# Reading a nanobody interface on a HicB-like antitoxin

A phenylalanine presents its aromatic ring from a strand of our target, a HicB-like antitoxin from Enterobacterales. Around it lie a loop and helices bearing both oily and acidic side chains. What should a nanobody offer such a surface?

Target: MRYPVFVFMTKSGTYDGYFVDAIGCFFAGDTFDEALRDAELSFKQYMEVLAEDGGHTPAPSDEAACIDDPRLAQDNGVLAFVEIVHQA

Starting nanobody: QVQLVESGGGLVQAGDSLRLSCAASGRRFVFYSMGWFRQAPGKERERVASIRGLRNFTDYADSVKGRFTISRDNAKRTLYLQMNTLKPEDTAVYYCAAALFTTYDYWGQGTQVTVSS

Every structure and binding effect here is computed, not measured. Numbering runs sequentially along each chain rather than following an antibody scheme. Mutations always belong to the binder, whose binding loops are CDR1, CDR2 and CDR3. Each trial starts from, and is compared with, the best design so far.

## Trial 1: p.Leu100Ile

Leu100 in CDR3 rests against target Ile23. Is its isomer a predicted improvement?

Result: No, it is on par, and Leu100 stays. Isoleucine keeps the contact, suggesting that either hydrophobic shape serves. Binder Arg27 also gains a salt bridge to target Asp53, without evident benefit.

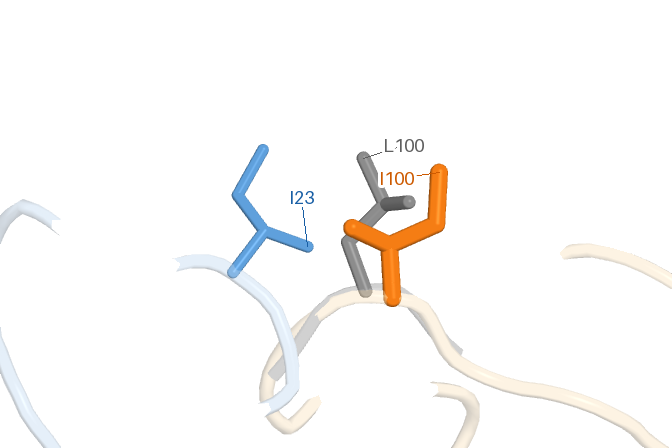
p.Leu100Ile beside target Ile23, with the old side chain gray, the new one orange and target residues blue. Throughout, dashed lines are the polar contacts of just the one model drawn; the text counts only contacts that most of the models share.

## Trial 2: p.Val30Ile, p.Phe31Asp, p.Ser33Arg

In CDR1, Phe31 nestles among target Ile23, Tyr46, Val49 and Leu50, while Val30 and Ser33 graze target Val49 and Phe26, respectively. Should these mutations help or harm binding?

Result: They harm predicted binding and are dropped. No reliable pose emerges. Putting a charge in an oily patch is a plausible cause, though the three effects cannot be separated.

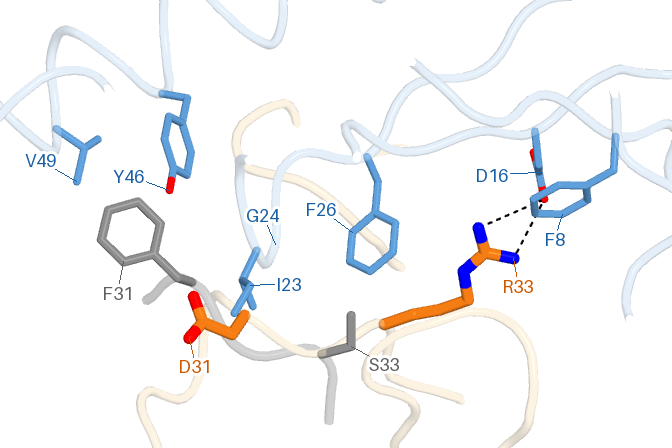
p.Phe31Asp and p.Ser33Arg, with target residues including Ile23, Phe26, Tyr46 and Val49.

## Trial 3: p.Phe57Trp

Phe57 in CDR2 lies along target strand residues Phe26, Phe27 and Ala28. What does tryptophan do to binding?

Result: It strengthens predicted binding and is kept. Trp57 touches the same residues, and binder Leu54 now presses against target Gly24. The broader ring probably covers the strand more fully.

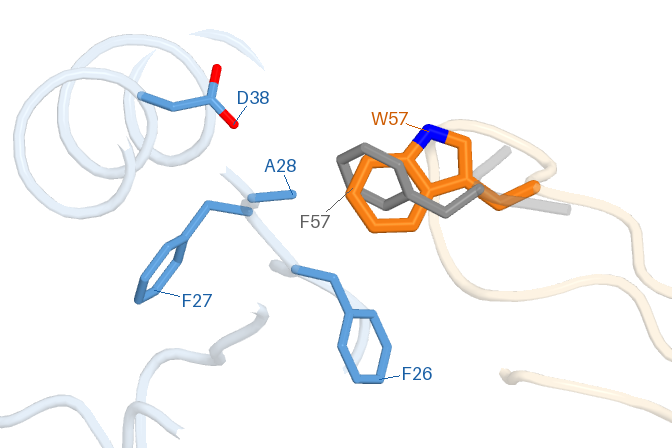
p.Phe57Trp with target Phe26, Phe27, Ala28 and Asp38.

## Trial 4: p.Arg27Asn, p.Gly53Pro, p.Phe101Leu

Arg27 in CDR1 has no steady partner, and Gly53 in CDR2 brushes target Gly24 and Phe26. Phe101 in CDR3 meets target Tyr18, Val20, Ile23 and Arg71. Does the variant bind more or less avidly?

Result: Far less avidly, the prediction suggests, so it is discarded. Its placement is uncertain. Proline may distort CDR2, or leucine may underfill the aromatic ring's space.

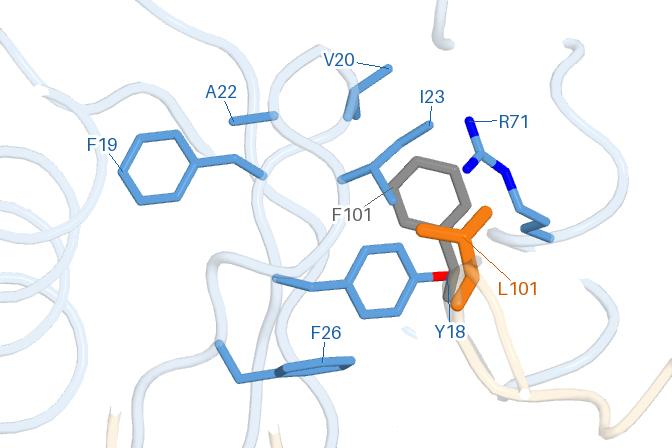
p.Phe101Leu with target residues including Tyr18, Val20, Ile23 and Arg71.

## Trial 5: p.Phe31Ile, p.Tyr32Gly, p.Phe101Thr

Phe31, Tyr32 and Phe101 all reach target Ile23, Tyr32 only faintly. Do smaller residues improve on the best design so far?

Result: No, this is a large predicted step backward. The model finds no convincing arrangement. Removing three rings probably strips much of the cover from Ile23, but no single mutation can be blamed.

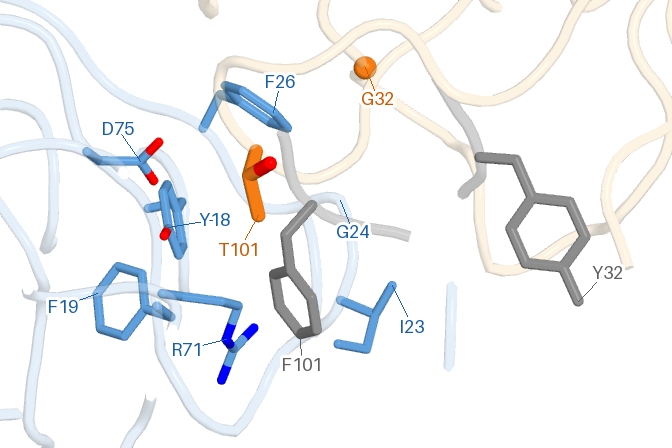
p.Phe101Thr and p.Tyr32Gly, with target residues including Tyr18, Ile23 and Arg71.

## Trial 6: p.Leu54Ile

Leu54 in CDR2 contacts target Gly24, Tyr46 and Val49, and forms a backbone-to-backbone hydrogen bond with Gly24. Does isoleucine help or harm?

Result: It helps predicted binding and carries forward. Ile54 keeps those interactions and adds target Gln45, while binder Val30 settles against target Val49. Branching nearer the backbone seems to suit this helix face.

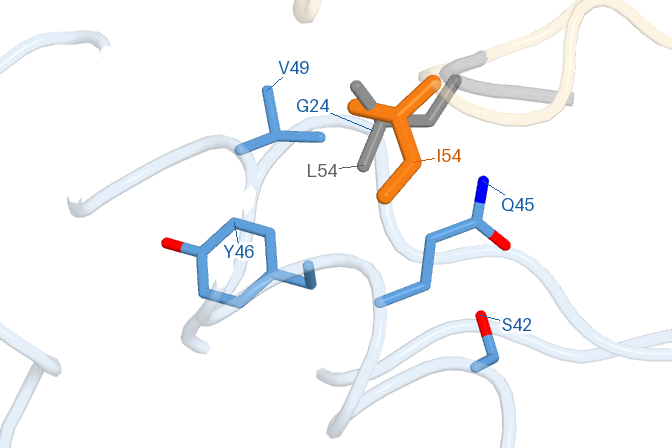
p.Leu54Ile with target Gly24, Ser42, Gln45, Tyr46 and Val49.

## Trial 7: p.Phe31Trp, p.Ile54Trp, p.Trp57Met

Phe31 and Ile54 share target Tyr46 and Val49, while Trp57 covers the target strand. What does redistributing their bulk do?

Result: It greatly weakens predicted binding and is rejected. No dependable complex appears. Two tryptophans may crowd the helix, and methionine gives up a flat face against the strand.

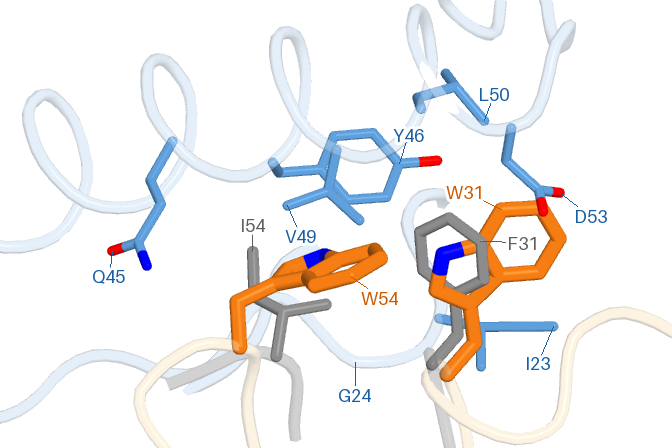
p.Ile54Trp and p.Phe31Trp laid onto the earlier design's pose, with target residues including Ile23, Tyr46 and Val49.

## Trial 8: p.Gly53Thr

Gly53 only skims target Gly24 and Phe26. With threonine here, is binding more or less avid?

Result: Much less avid in the model, so glycine stays. The pose becomes uncertain. This position may lack room for a side chain or need glycine's backbone freedom, and either would fit the earlier proline variant.

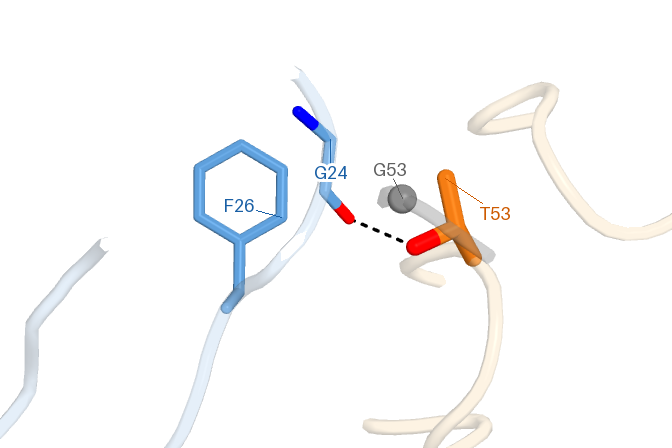
p.Gly53Thr with target Gly24 and Phe26.

## Trial 9: p.Met34Leu, p.Leu100Pro, p.Tyr104Trp

Leu100 touches target Ile23, whereas Met34 in CDR1 and Tyr104 in CDR3 make no lasting target contact. Is this combination an improvement?

Result: Yes, a predicted improvement, and all three are kept. Pro100 still meets Ile23, and the other two remain uninvolved, so contacts do not explain the gain. Loop stiffening or better internal packing might.

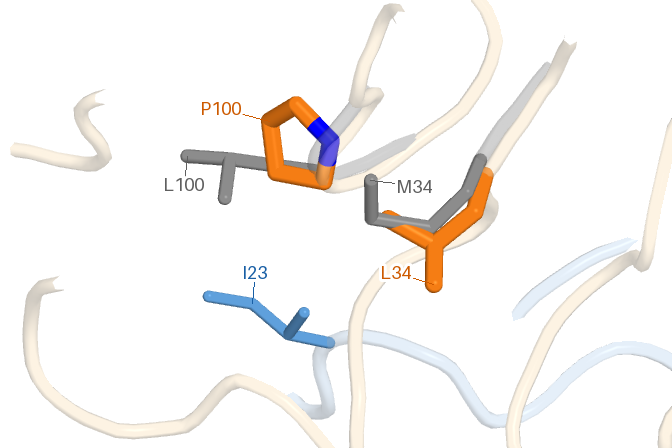
p.Leu100Pro and p.Met34Leu, with target Ile23.

## Trial 10: p.Arg55Lys

Arg55 in CDR2 forms a salt bridge with target Asp38, leans on Ser42, and hydrogen-bonds to Gln45 and the Phe26 backbone. Does lysine help or harm?

Result: It severely harms predicted binding, and Arg55 stays. The variant has no trustworthy pose. Lysine preserves the charge but probably cannot bridge several partners as arginine's forked guanidinium group does.

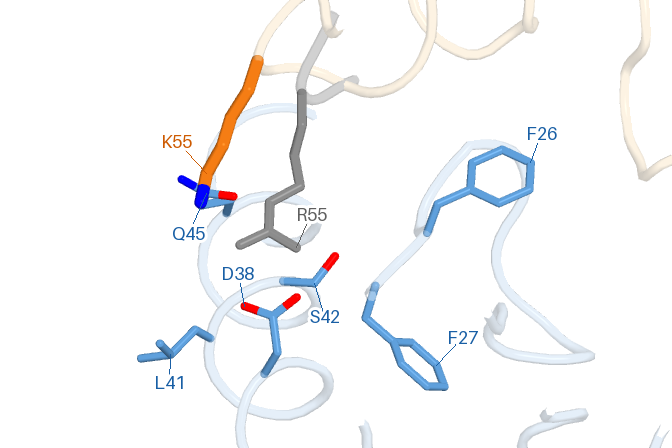
p.Arg55Lys laid onto the earlier design's pose, with target residues including Phe26, Asp38, Ser42 and Gln45.

## Trial 11: p.Ser33Gly

Ser33 makes only glancing contact with target Phe26. What does removing its side chain do?

Result: It sharply weakens predicted binding, so serine remains. The glancing contact survives, but binder Val30 loses target Val49, binder Phe31 loses target Asp53, and binder Ile54 loses its hydrogen bond to target Gly24. Serine may help hold CDR1 and CDR2 in position.

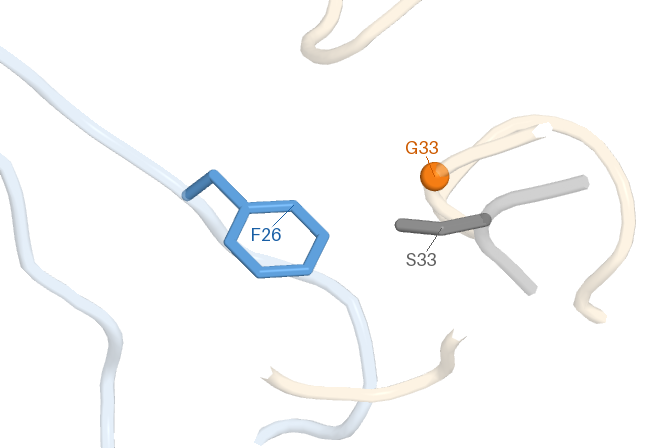
p.Ser33Gly with target Phe26.

## Trial 12: p.Arg52Met, p.Phe101Tyr, p.Thr102Ile

Arg52 in CDR2 pairs with target Asp16 and lies against Phe26. In CDR3, Phe101 meets target Tyr18, Ile23 and Arg71, while Thr102 touches Tyr18 and hydrogen-bonds to Asp75. Is the variant more or less avid?

Result: Far less avid by prediction, and it is set aside. Tyr101 adds a hydrogen bond to the target's Val20 backbone, and binder Tyr32 gains contact with target Ile23. But Met52 and Ile102 abandon both aspartates, which probably outweighs those gains.

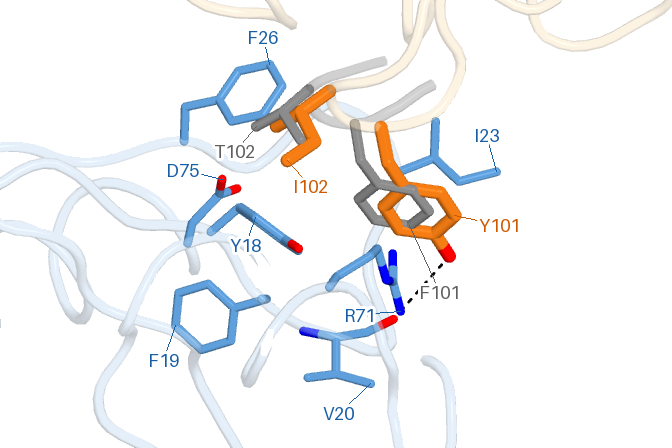
p.Phe101Tyr and p.Thr102Ile, with target residues including Tyr18, Val20, Arg71 and Asp75.

## Trial 13: p.Arg28His

Arg28 in CDR1 initially paired with target Asp53 but now just brushes Ile23. Is histidine an improvement?

Result: No, predicted binding is level, and arginine stays. His28 hydrogen-bonds to target Asp53, and binder Tyr32 moves against target Ile23. The new bond may merely repay the cost of displacing water.

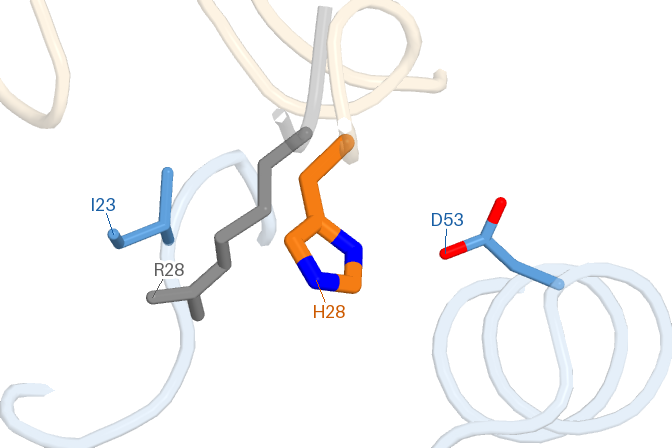
p.Arg28His with target Ile23 and Asp53.

## Trial 14: p.Phe31Glu, p.Ile54Leu, p.Arg55Lys

Phe31 and Ile54 cover the target's hydrophobic helix face, and Arg55 holds its polar network around target Asp38. Do these mutations help or harm?

Result: They badly harm predicted binding and are dropped. No clear pose is found. Lys55 alone was already very costly, Leu54 undoes a gain, and Glu31 would put a charge near oily residues and target Asp53.

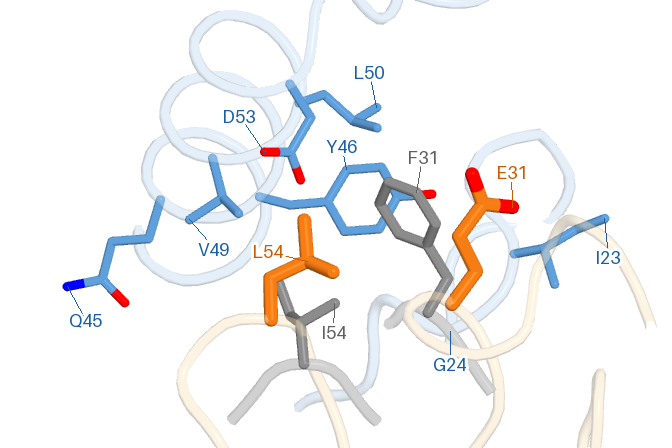
p.Phe31Glu and p.Ile54Leu, with target residues including Ile23, Tyr46, Val49 and Asp53.

## Trial 15: p.Ser33Thr, p.Arg52Asp, p.Ile54Leu

Ser33 and Arg52 both reach target Phe26, Arg52 also pairs with Asp16, and Ile54 sits against the target helix. What happens to binding?

Result: Predicted binding weakens greatly, and nothing is kept. The model cannot place the binder reliably. Repulsion between binder Asp52 and target Asp16 is plausible, though the other mutations may contribute.

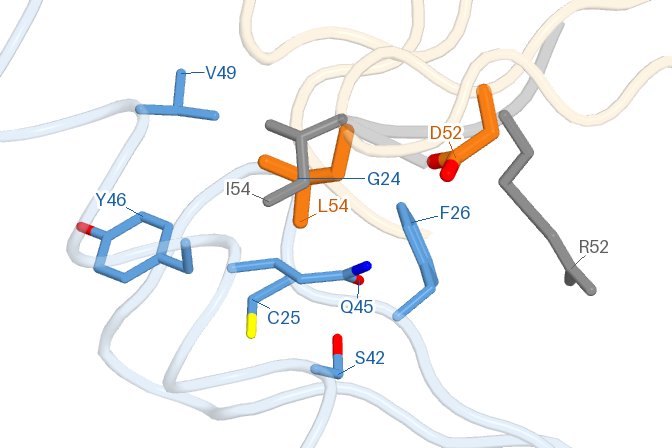
p.Ile54Leu and p.Arg52Asp laid onto the earlier design's pose, with target residues including Gly24, Phe26 and Tyr46.

## Trial 16: p.Arg52Trp

Arg52 offers both charge to target Asp16 and surface to Phe26. Does tryptophan bind more or less avidly?

Result: Far less avidly, the model indicates, so Arg52 stays. Trp52 keeps Phe26 but loses the salt bridge, and binder Thr102 loses its packing against target Asp75. As the methionine and aspartate variants also suggest, positive charge seems to matter here.

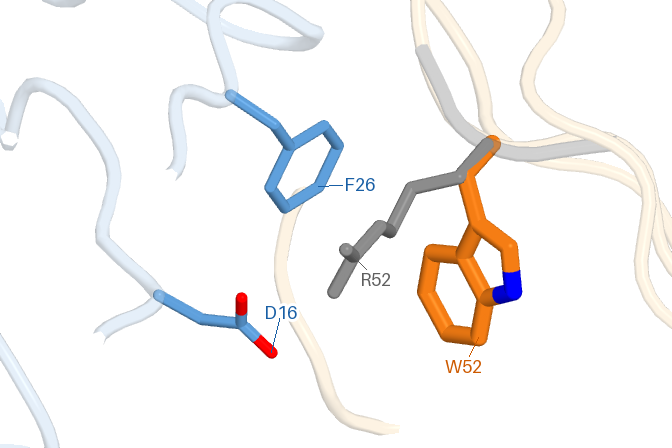
p.Arg52Trp with target Asp16 and Phe26.

## What does this target want?

The overall best design comes from trial 9 and carries p.Met34Leu, p.Leu54Ile, p.Phe57Trp, p.Leu100Pro and p.Tyr104Trp. It is predicted to bind far better than the start, with a confidently modelled interface.

Final nanobody: QVQLVESGGGLVQAGDSLRLSCAASGRRFVFYSLGWFRQAPGKERERVASIRGIRNWTDYADSVKGRFTISRDNAKRTLYLQMNTLKPEDTAVYYCAAAPFTTWDYWGQGTQVTVSS

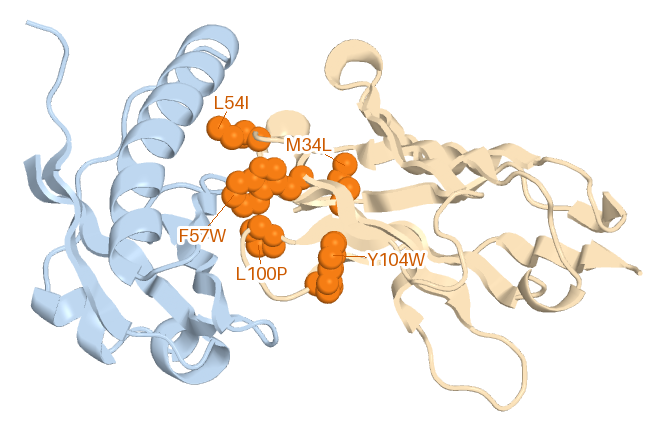
The final complex, with the target pale blue, the binder pale orange and side chains that differ from the start as orange spheres.

The predictions favor a hydrophobic center: binder Trp57 along target residues 26–28, binder Ile54 against target Tyr46 and Val49, and binder Phe31, Pro100 and Phe101 around target Ile23. The two phenylalanines were changed only alongside other residues, so their individual importance is less certain. Position 100 accepts several nonpolar shapes.

Around this center, the predictions favor matched polar partners: binder Arg52 for target Asp16, binder Arg55 for target Asp38 and Gln45, and probably binder Thr102 for target Asp75. They also favor keeping binder Ser33 and Gly53, despite their faint contacts.

They argue against lysine at binder position 55, losing the positive charge at 52, adding a side chain at 53 and, more tentatively, placing an acid at 31. Extra polar contacts to target Asp53 bring no clear predicted benefit.